How does a small protein grip a long helical surface where oily side chains lie among lysines and arginines? It has to cover the nonpolar patches without stranding polar groups away from water. Here the surface belongs to a FlgN family protein from an unclassified Desulfotomaculum, and its partner is an 86-residue minibinder. Nothing was assayed: all structures and effects on binding are computed predictions.

The target sequence is MKMTCTADEIITVIQKQKSAYSTLKELILLTENEIKLGNWGEATQIWKMEAEIRERITDLSLYNNHSSLFTSPIVKDAFSELINEAKEVKIKMGLLLNLMTNCMLIKIQENKILNKTRDTLQAYRRNIIPSPRFIQKDF

The starting binder is MDELEKLIKEYLKTRKKLEELFKELKKDKKEAKKKAKKSGSEFAEIVAELKVYYKFIDRGALKYMKKMLKLAKKIEKLLKKEKKKK

In silico complex, binder last:
Amino acid sequence: MKMTCTADEIITVIQKQKSAYSTLKELILLTENEIKLGNWGEATQIWKMEAEIRERITDLSLYNNHSSLFTSPIVKDAFSELINEAKEVKIKMGLLLNLMTNCMLIKIQENKILNKTRDTLQAYRRNIIPSPRFIQKDF
Amino acid sequence: MDELEKLIKEYLKTRKKLEELFKELKKDKKEAKKKAKKSGSEFAEIVAELKVYYKFIDRGALKYMKKMLKLAKKIEKLLKKEKKKK
């Protein structure tokens, strides 16, 4: 951003960033929906689209370099709307991460036989006979 | 049995990497909140937390989950095959 930025120019940038946050919110919801359907590859592709947008919105230099313009009530109002949109993105991202955590935990439980198979293979590798059964415990 | 052993090793390695990413996410989130509070800016706190979330996924969280599930399925298929050969 230019050193001689006006209040109108700052408001325009804030509104562009607010729109970018709104787009991110939609992409996060699409990612969430693909994960719910088991489509992890599709979720990864949507994440690539998020990377391009989120680089534009994580640069805070505008707000640091033009702090004197943020005393204006009109600029403060526009910035408040941006903060609210960013809060919504943060909430949706948190929900996405909770979904991923739950999916991992569920799949680890479903794969108890793989844990048993690991223990059986480790017993055979130590050359300890007999180890006839899978170990029932997870973890 | 070499194939089964290789798949199980890769599954466990992938699962461990994913578990480490979730552990790092919790740590990074706490650290980012502490540092961002010093700024006194609510917006800076939000951006800092979002950067932590993006870092978690950029380190491969989605890709490791996909890989873990794919490996688990292959292993289950081979184990069923071994039981039929009995």

Each trial alters the reference, the best design so far. Swapped residues always belong to the binder, and the residues they touch belong to the target.

Phe43, on binder helix 2, sits among Tyr21, Leu60, Tyr63, Phe79, Leu82, Ile83 and Ala86. Does methionine in place of Phe43 sacrifice binding strength? No, predicted strength is preserved, and a tie leaves the reference unchanged. Methionine loses Leu60, Tyr63 and Ile83 but keeps the rest, so a flexible nonpolar chain apparently fills enough of this pocket.

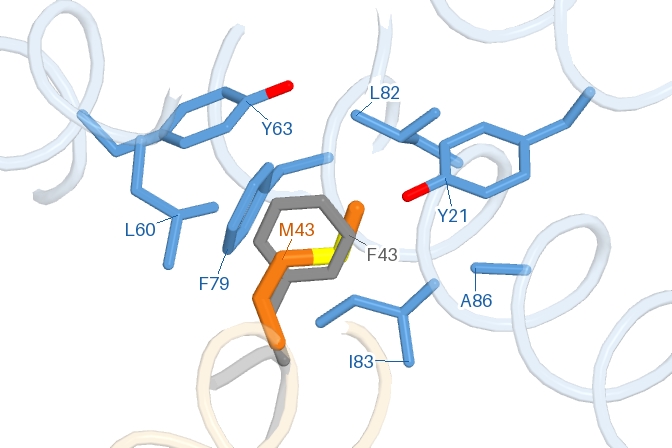
Methionine (orange) in place of Phe43 (gray), with target residues in blue, including Tyr21, Phe79 and Leu82. Each close-up shows one of several predicted models, with close polar atoms joined by dashes; the text follows the consensus of the predictions, so the two can differ.

On helix 1, Leu18 touches Met104, Glu19 grazes Met104 and Ile108, and Phe22 covers Met100, Thr101 and Met104. What is the combined effect of phenylalanine in place of Leu18, lysine in place of Glu19 and leucine in place of Phe22? Negative, for predicted affinity. Phe18 and Lys19 both meet Met104, but Leu22 only brushes Thr101. Losing the ring at 22 is a plausible cause, though the swaps are not separated.

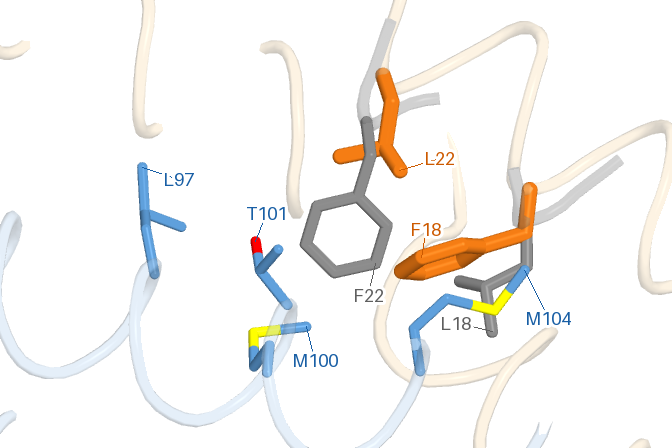
Leucine in place of Phe22 and phenylalanine in place of Leu18, near target Met100, Thr101 and Met104.

Asp58, on helix 2, hydrogen-bonds to Trp47 and forms a salt bridge with Arg54. Does asparagine in place of Asp58 make a better or a worse binder? Neither; the modelled binding stays comparable. The neutral amide keeps the hydrogen bond and loses the salt bridge, suggesting that this charge pair adds little.

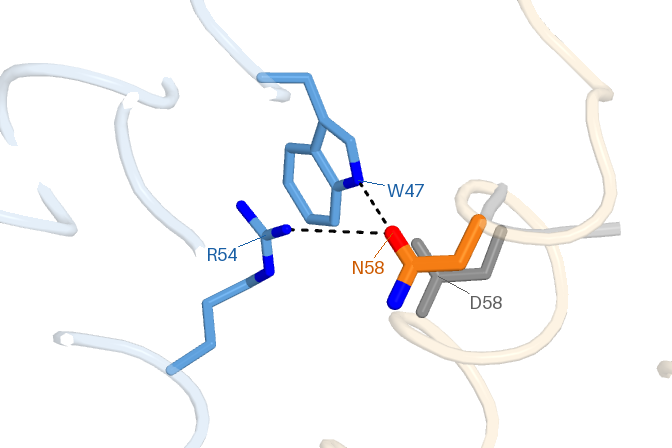
Asparagine in place of Asp58, beside target Trp47 and Arg54.

Leu69, on helix 3, rests against Trp40 and Lys107. What consequence does asparagine in its place have? None; predicted binding is unchanged. Asn69 retains only Trp40, while binder Tyr11 gains a hydrogen bond to target Glu110. An oily side chain seems optional at 69.

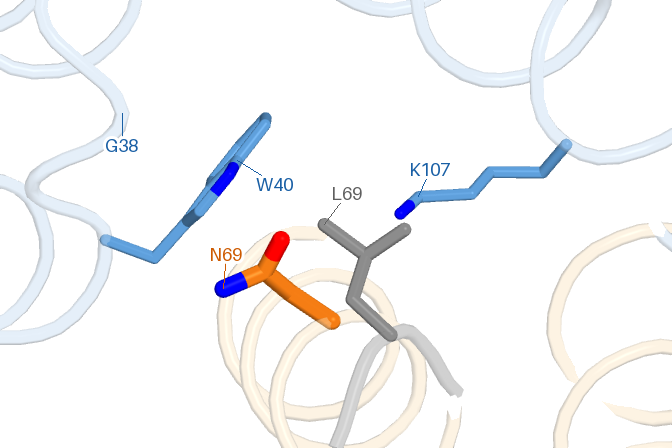
Asparagine in place of Leu69, near target Trp40 and Lys107.

Leu62, also on helix 3, nestles among Ile35, Trp40, Trp47 and Met100. What verdict would you give tryptophan in its place? Neutral; computed binding is flat. The large ring keeps those neighbours and adds Leu96. There appears to be room here, but filling it earns no advantage.

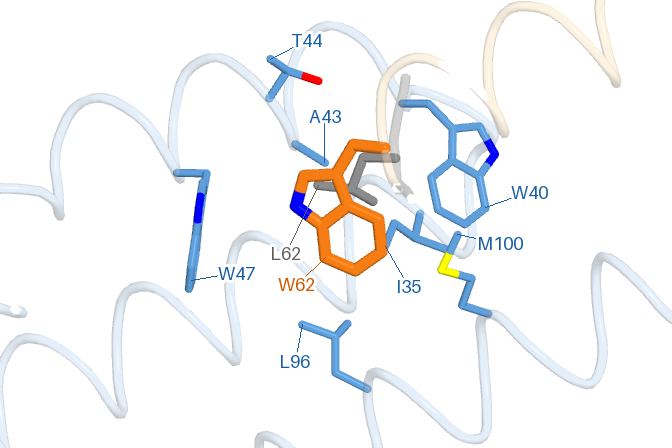
Tryptophan in place of Leu62, among target Ile35, Trp40, Trp47, Leu96 and Met100.

Val47, on helix 2, leans on Thr58 and Leu60. Would asparagine in place of Val47 improve the reference? No, it is predicted to be a lateral change. Asn47 trades those contacts for a hydrogen bond to Tyr21, which may offset the lost packing.

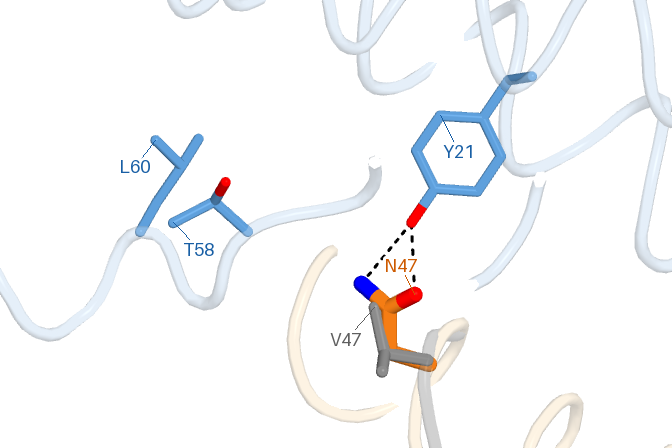
Asparagine in place of Val47, with target Tyr21, Thr58 and Leu60.

Leu79, late in helix 3, touches Ile113 and Thr117. Does isoleucine in its place cost binding strength? No, strength is expected to hold. Ile79 has no lasting contact with the target, so the original contacts probably contribute little.

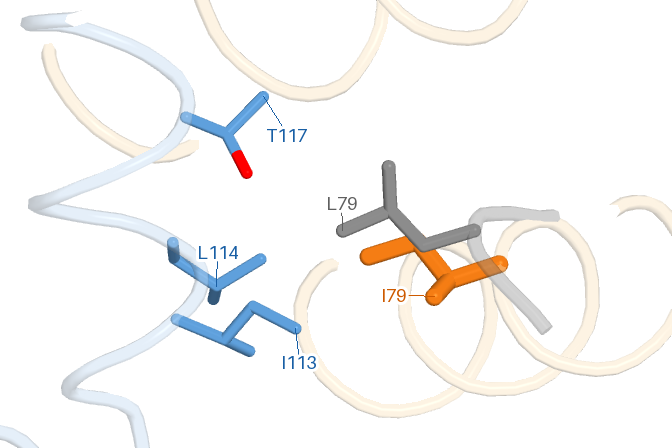
Isoleucine in place of Leu79, near target Ile113, Leu114 and Thr117.

Ala44, on helix 2, scarcely reaches Leu60. Is the effect of methionine in its place positive, negative or null? Null, for modelled affinity. Met44 does settle against Leu60, but the gain may be too small to repay the cost of ordering a flexible chain.

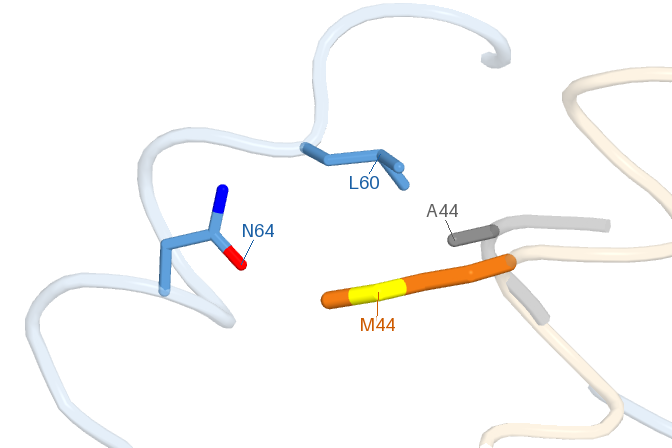
Methionine in place of Ala44, beside target Leu60 and Asn64.

Back on helix 1, Leu18 lies against Met104. Is the binder better or worse with tyrosine in place of Leu18? Worse, by prediction. Tyr18 keeps Met104 and hydrogen-bonds to Thr101, but binder Phe22 loses its hold on Met100, Thr101 and Met104. The bulky newcomer seems to crowd out a neighbour worth more than the new bond.

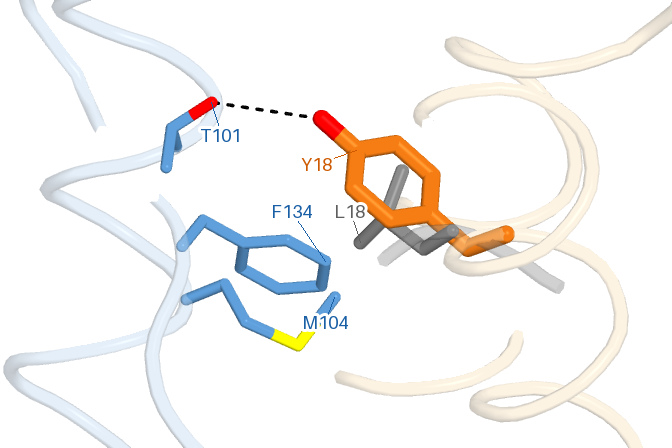
Tyrosine in place of Leu18, near target Thr101 and Met104.

Tyr54, on helix 2, contacts the target's Trp47 and Arg54. What happens to binding with phenylalanine in place of Tyr54? It is predicted to become stronger, and this design becomes the reference. Phe54 keeps those partners and adds the target's Leu24, Ile57, Thr58 and Met93. Tyrosine's hydroxyl is costly to bury without a partner, so removing it probably lets the ring settle into a largely nonpolar pocket.

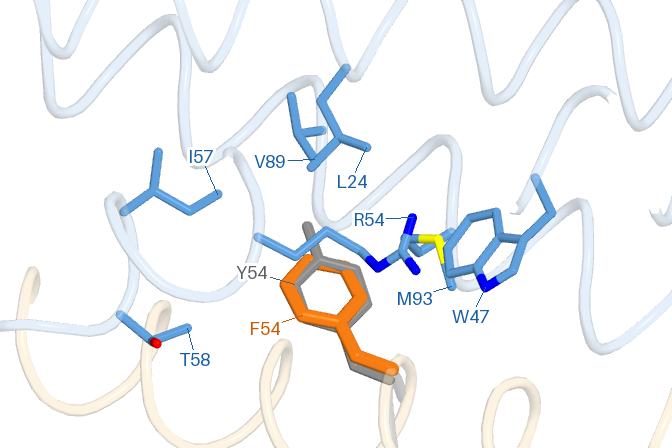
Phenylalanine in place of Tyr54, among target Leu24, Trp47, Arg54, Ile57, Thr58 and Met93.

In this reference, binder Ala44 skims Leu60, binder Ile57 on helix 2 meets Trp47 and Leu97, and Met68 on helix 3 just reaches Met104. How would you judge valine in place of Ala44, leucine in place of Ile57 and tryptophan in place of Met68? Favourably; computed binding goes up, and all three join Phe54 in the reference. Val44 engages Leu60 and Tyr63, Leu57 adds Met100, and Trp68 spreads across Met104, Lys107 and Ile108. Broader nonpolar coverage is the likely reason, but no single swap can take the credit.

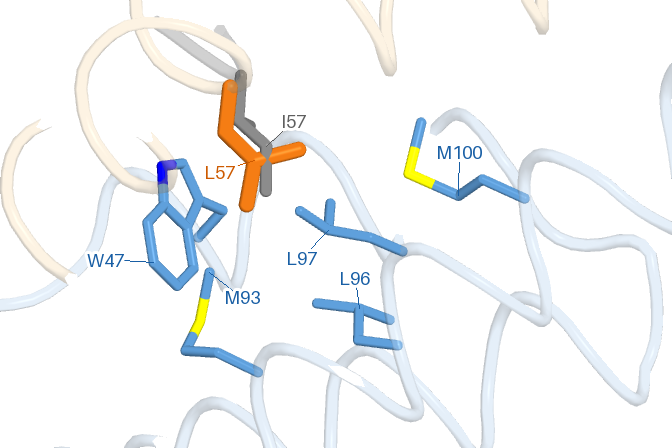
Leucine in place of binder Ile57, with target Trp47, Leu97 and Met100.

Leu12, on helix 1, now has no persistent target contact. Would phenylalanine in its place be an improvement? No, the prediction is a sideways step. Phe12 reaches Leu114, Asn115 and Arg118, and the contacts do not explain why this brings no benefit.

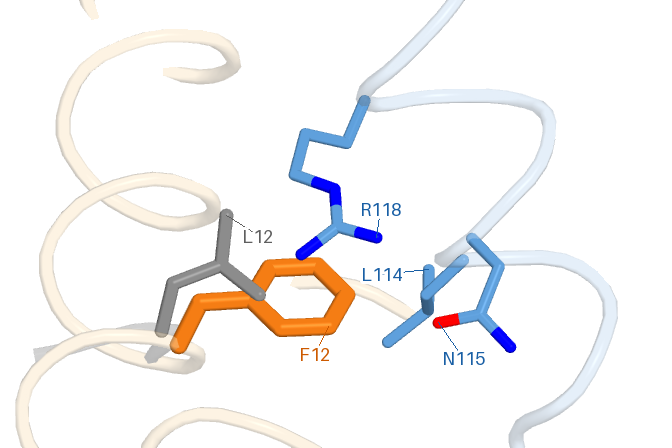
Phenylalanine in place of Leu12, near target Leu114, Asn115 and Arg118.

Phe22 still lies over Met100, Thr101 and Met104. Does tyrosine in place of Phe22 give up any strength? No, modelled strength is maintained. Tyr22 loses Met100 but stays on Thr101 and Met104, and hydrogen-bonds to the backbone of Thr101. This hydroxyl finds a partner, which may be why it is tolerated.

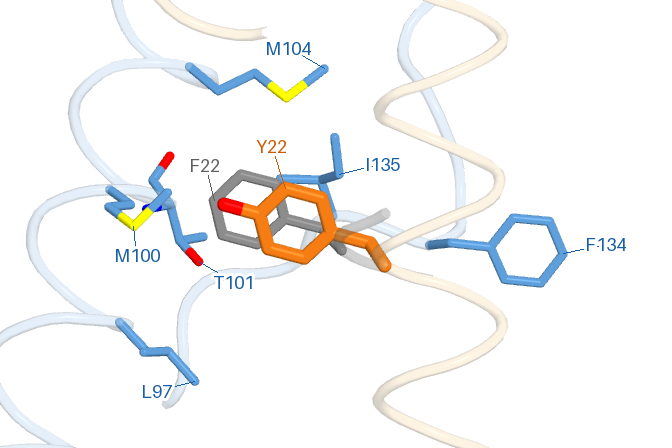
Tyrosine in place of Phe22, beside target Met100, Thr101 and Met104.

On helix 2, Phe54 occupies its pocket, Phe56 touches Leu97 and Met100, and Asp58 bonds with Trp47 and Arg54. Is the effect of aspartate in place of Phe54, leucine in place of Phe56 and tyrosine in place of Asp58 positive, negative or null? Strongly negative; predicted binding is far weaker. Asp54 forms a salt bridge with target Arg54 but abandons the rest of the pocket, Leu56 loses steady contact, and Tyr58 only grazes Trp47. The swaps share the blame, but a charge pair seems a poor substitute for so much packing.

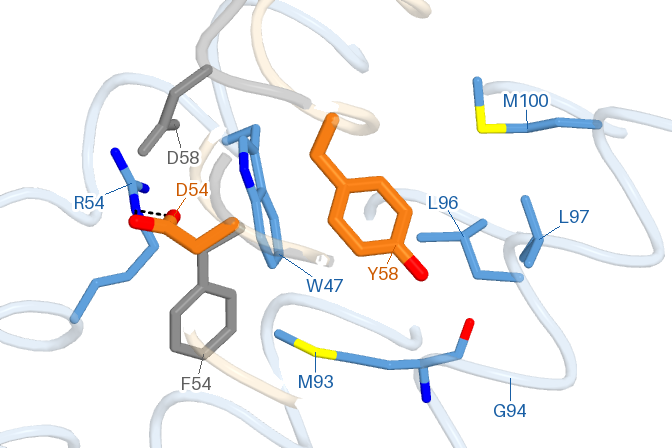
Aspartate in place of Phe54 and tyrosine in place of Asp58, near target Trp47, Arg54 and Met93.

Leu57 contacts Trp47, Leu97 and Met100, while on helix 3 Lys66 meets Trp40 and Gly41, and Glu76 brushes Lys107. Do methionine in place of Leu57, alanine in place of Lys66 and aspartate in place of Glu76 make the binder better or worse? Neither; it is expected to be comparable. Met57 keeps the same partners, Ala66 retains Trp40, and Asp76 makes no stable contact. The packing that matters probably survives.

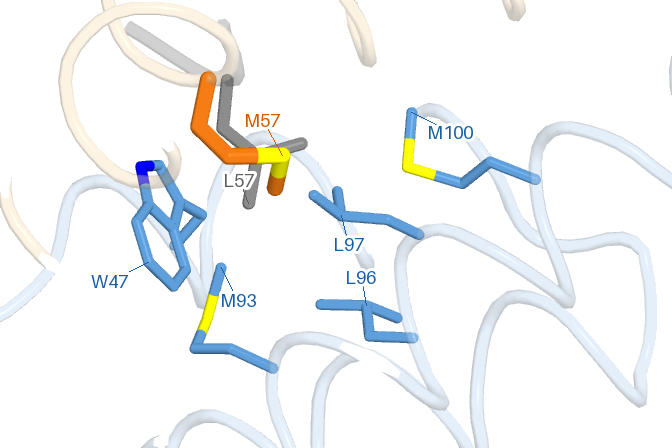
Methionine in place of Leu57, with target Trp47, Leu97 and Met100.

In the present reference, Leu79 rests on Leu114. What consequence does isoleucine in place of Leu79 have in this setting? None for predicted binding. Ile79 touches Leu114 and Arg118, while binder Glu76 takes over from binder Ile75 against Leu114. Contacts at this end seem to rearrange at little cost.

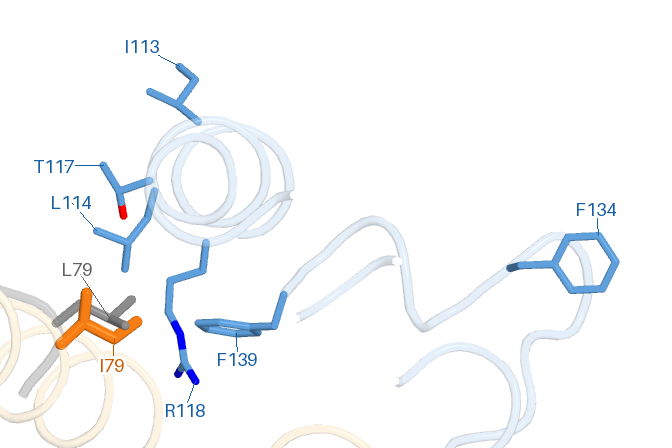
Isoleucine in place of Leu79, near target Leu114 and Arg118.

The best design overall carries Val44, Phe54, Leu57 and Trp68. It is predicted to bind better than the start, with a confidently modelled interface.

Its sequence is MDELEKLIKEYLKTRKKLEELFKELKKDKKEAKKKAKKSGSEFVEIVAELKVYFKFLDRGALKYMKKWLKLAKKIEKLLKKEKKKK

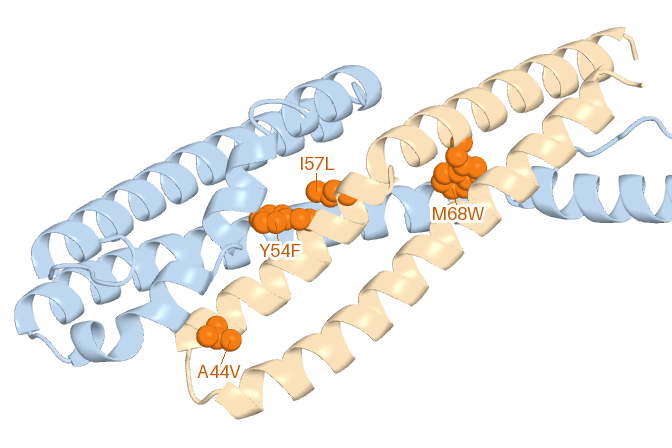
The final complex, with the target pale blue, the binder pale orange and the changed side chains as orange spheres.

What, then, does this target want? The predictions favor an interface centred on binder helix 2, with phenylalanine at 54 in the pocket lined by target Leu24, Trp47 and Met93. They also favor Val44, Leu57 and Trp68 as a set. On helix 1, they favor an aromatic ring at 22, either phenylalanine or tyrosine, over target Thr101 and Met104, with the smaller leucine beside it at 18.

Nonpolar side chains of more than one shape serve at 43, 57 and 62, and either aspartate or asparagine at 58 supplies the hydrogen bond to target Trp47. Positions 12, 69 and 79 tolerate the swaps tried. The predictions argue against a hydroxyl on the ring at 54, bulk at 18 that displaces Phe22, and trading the aromatic packing of helix 2 for smaller or charged side chains.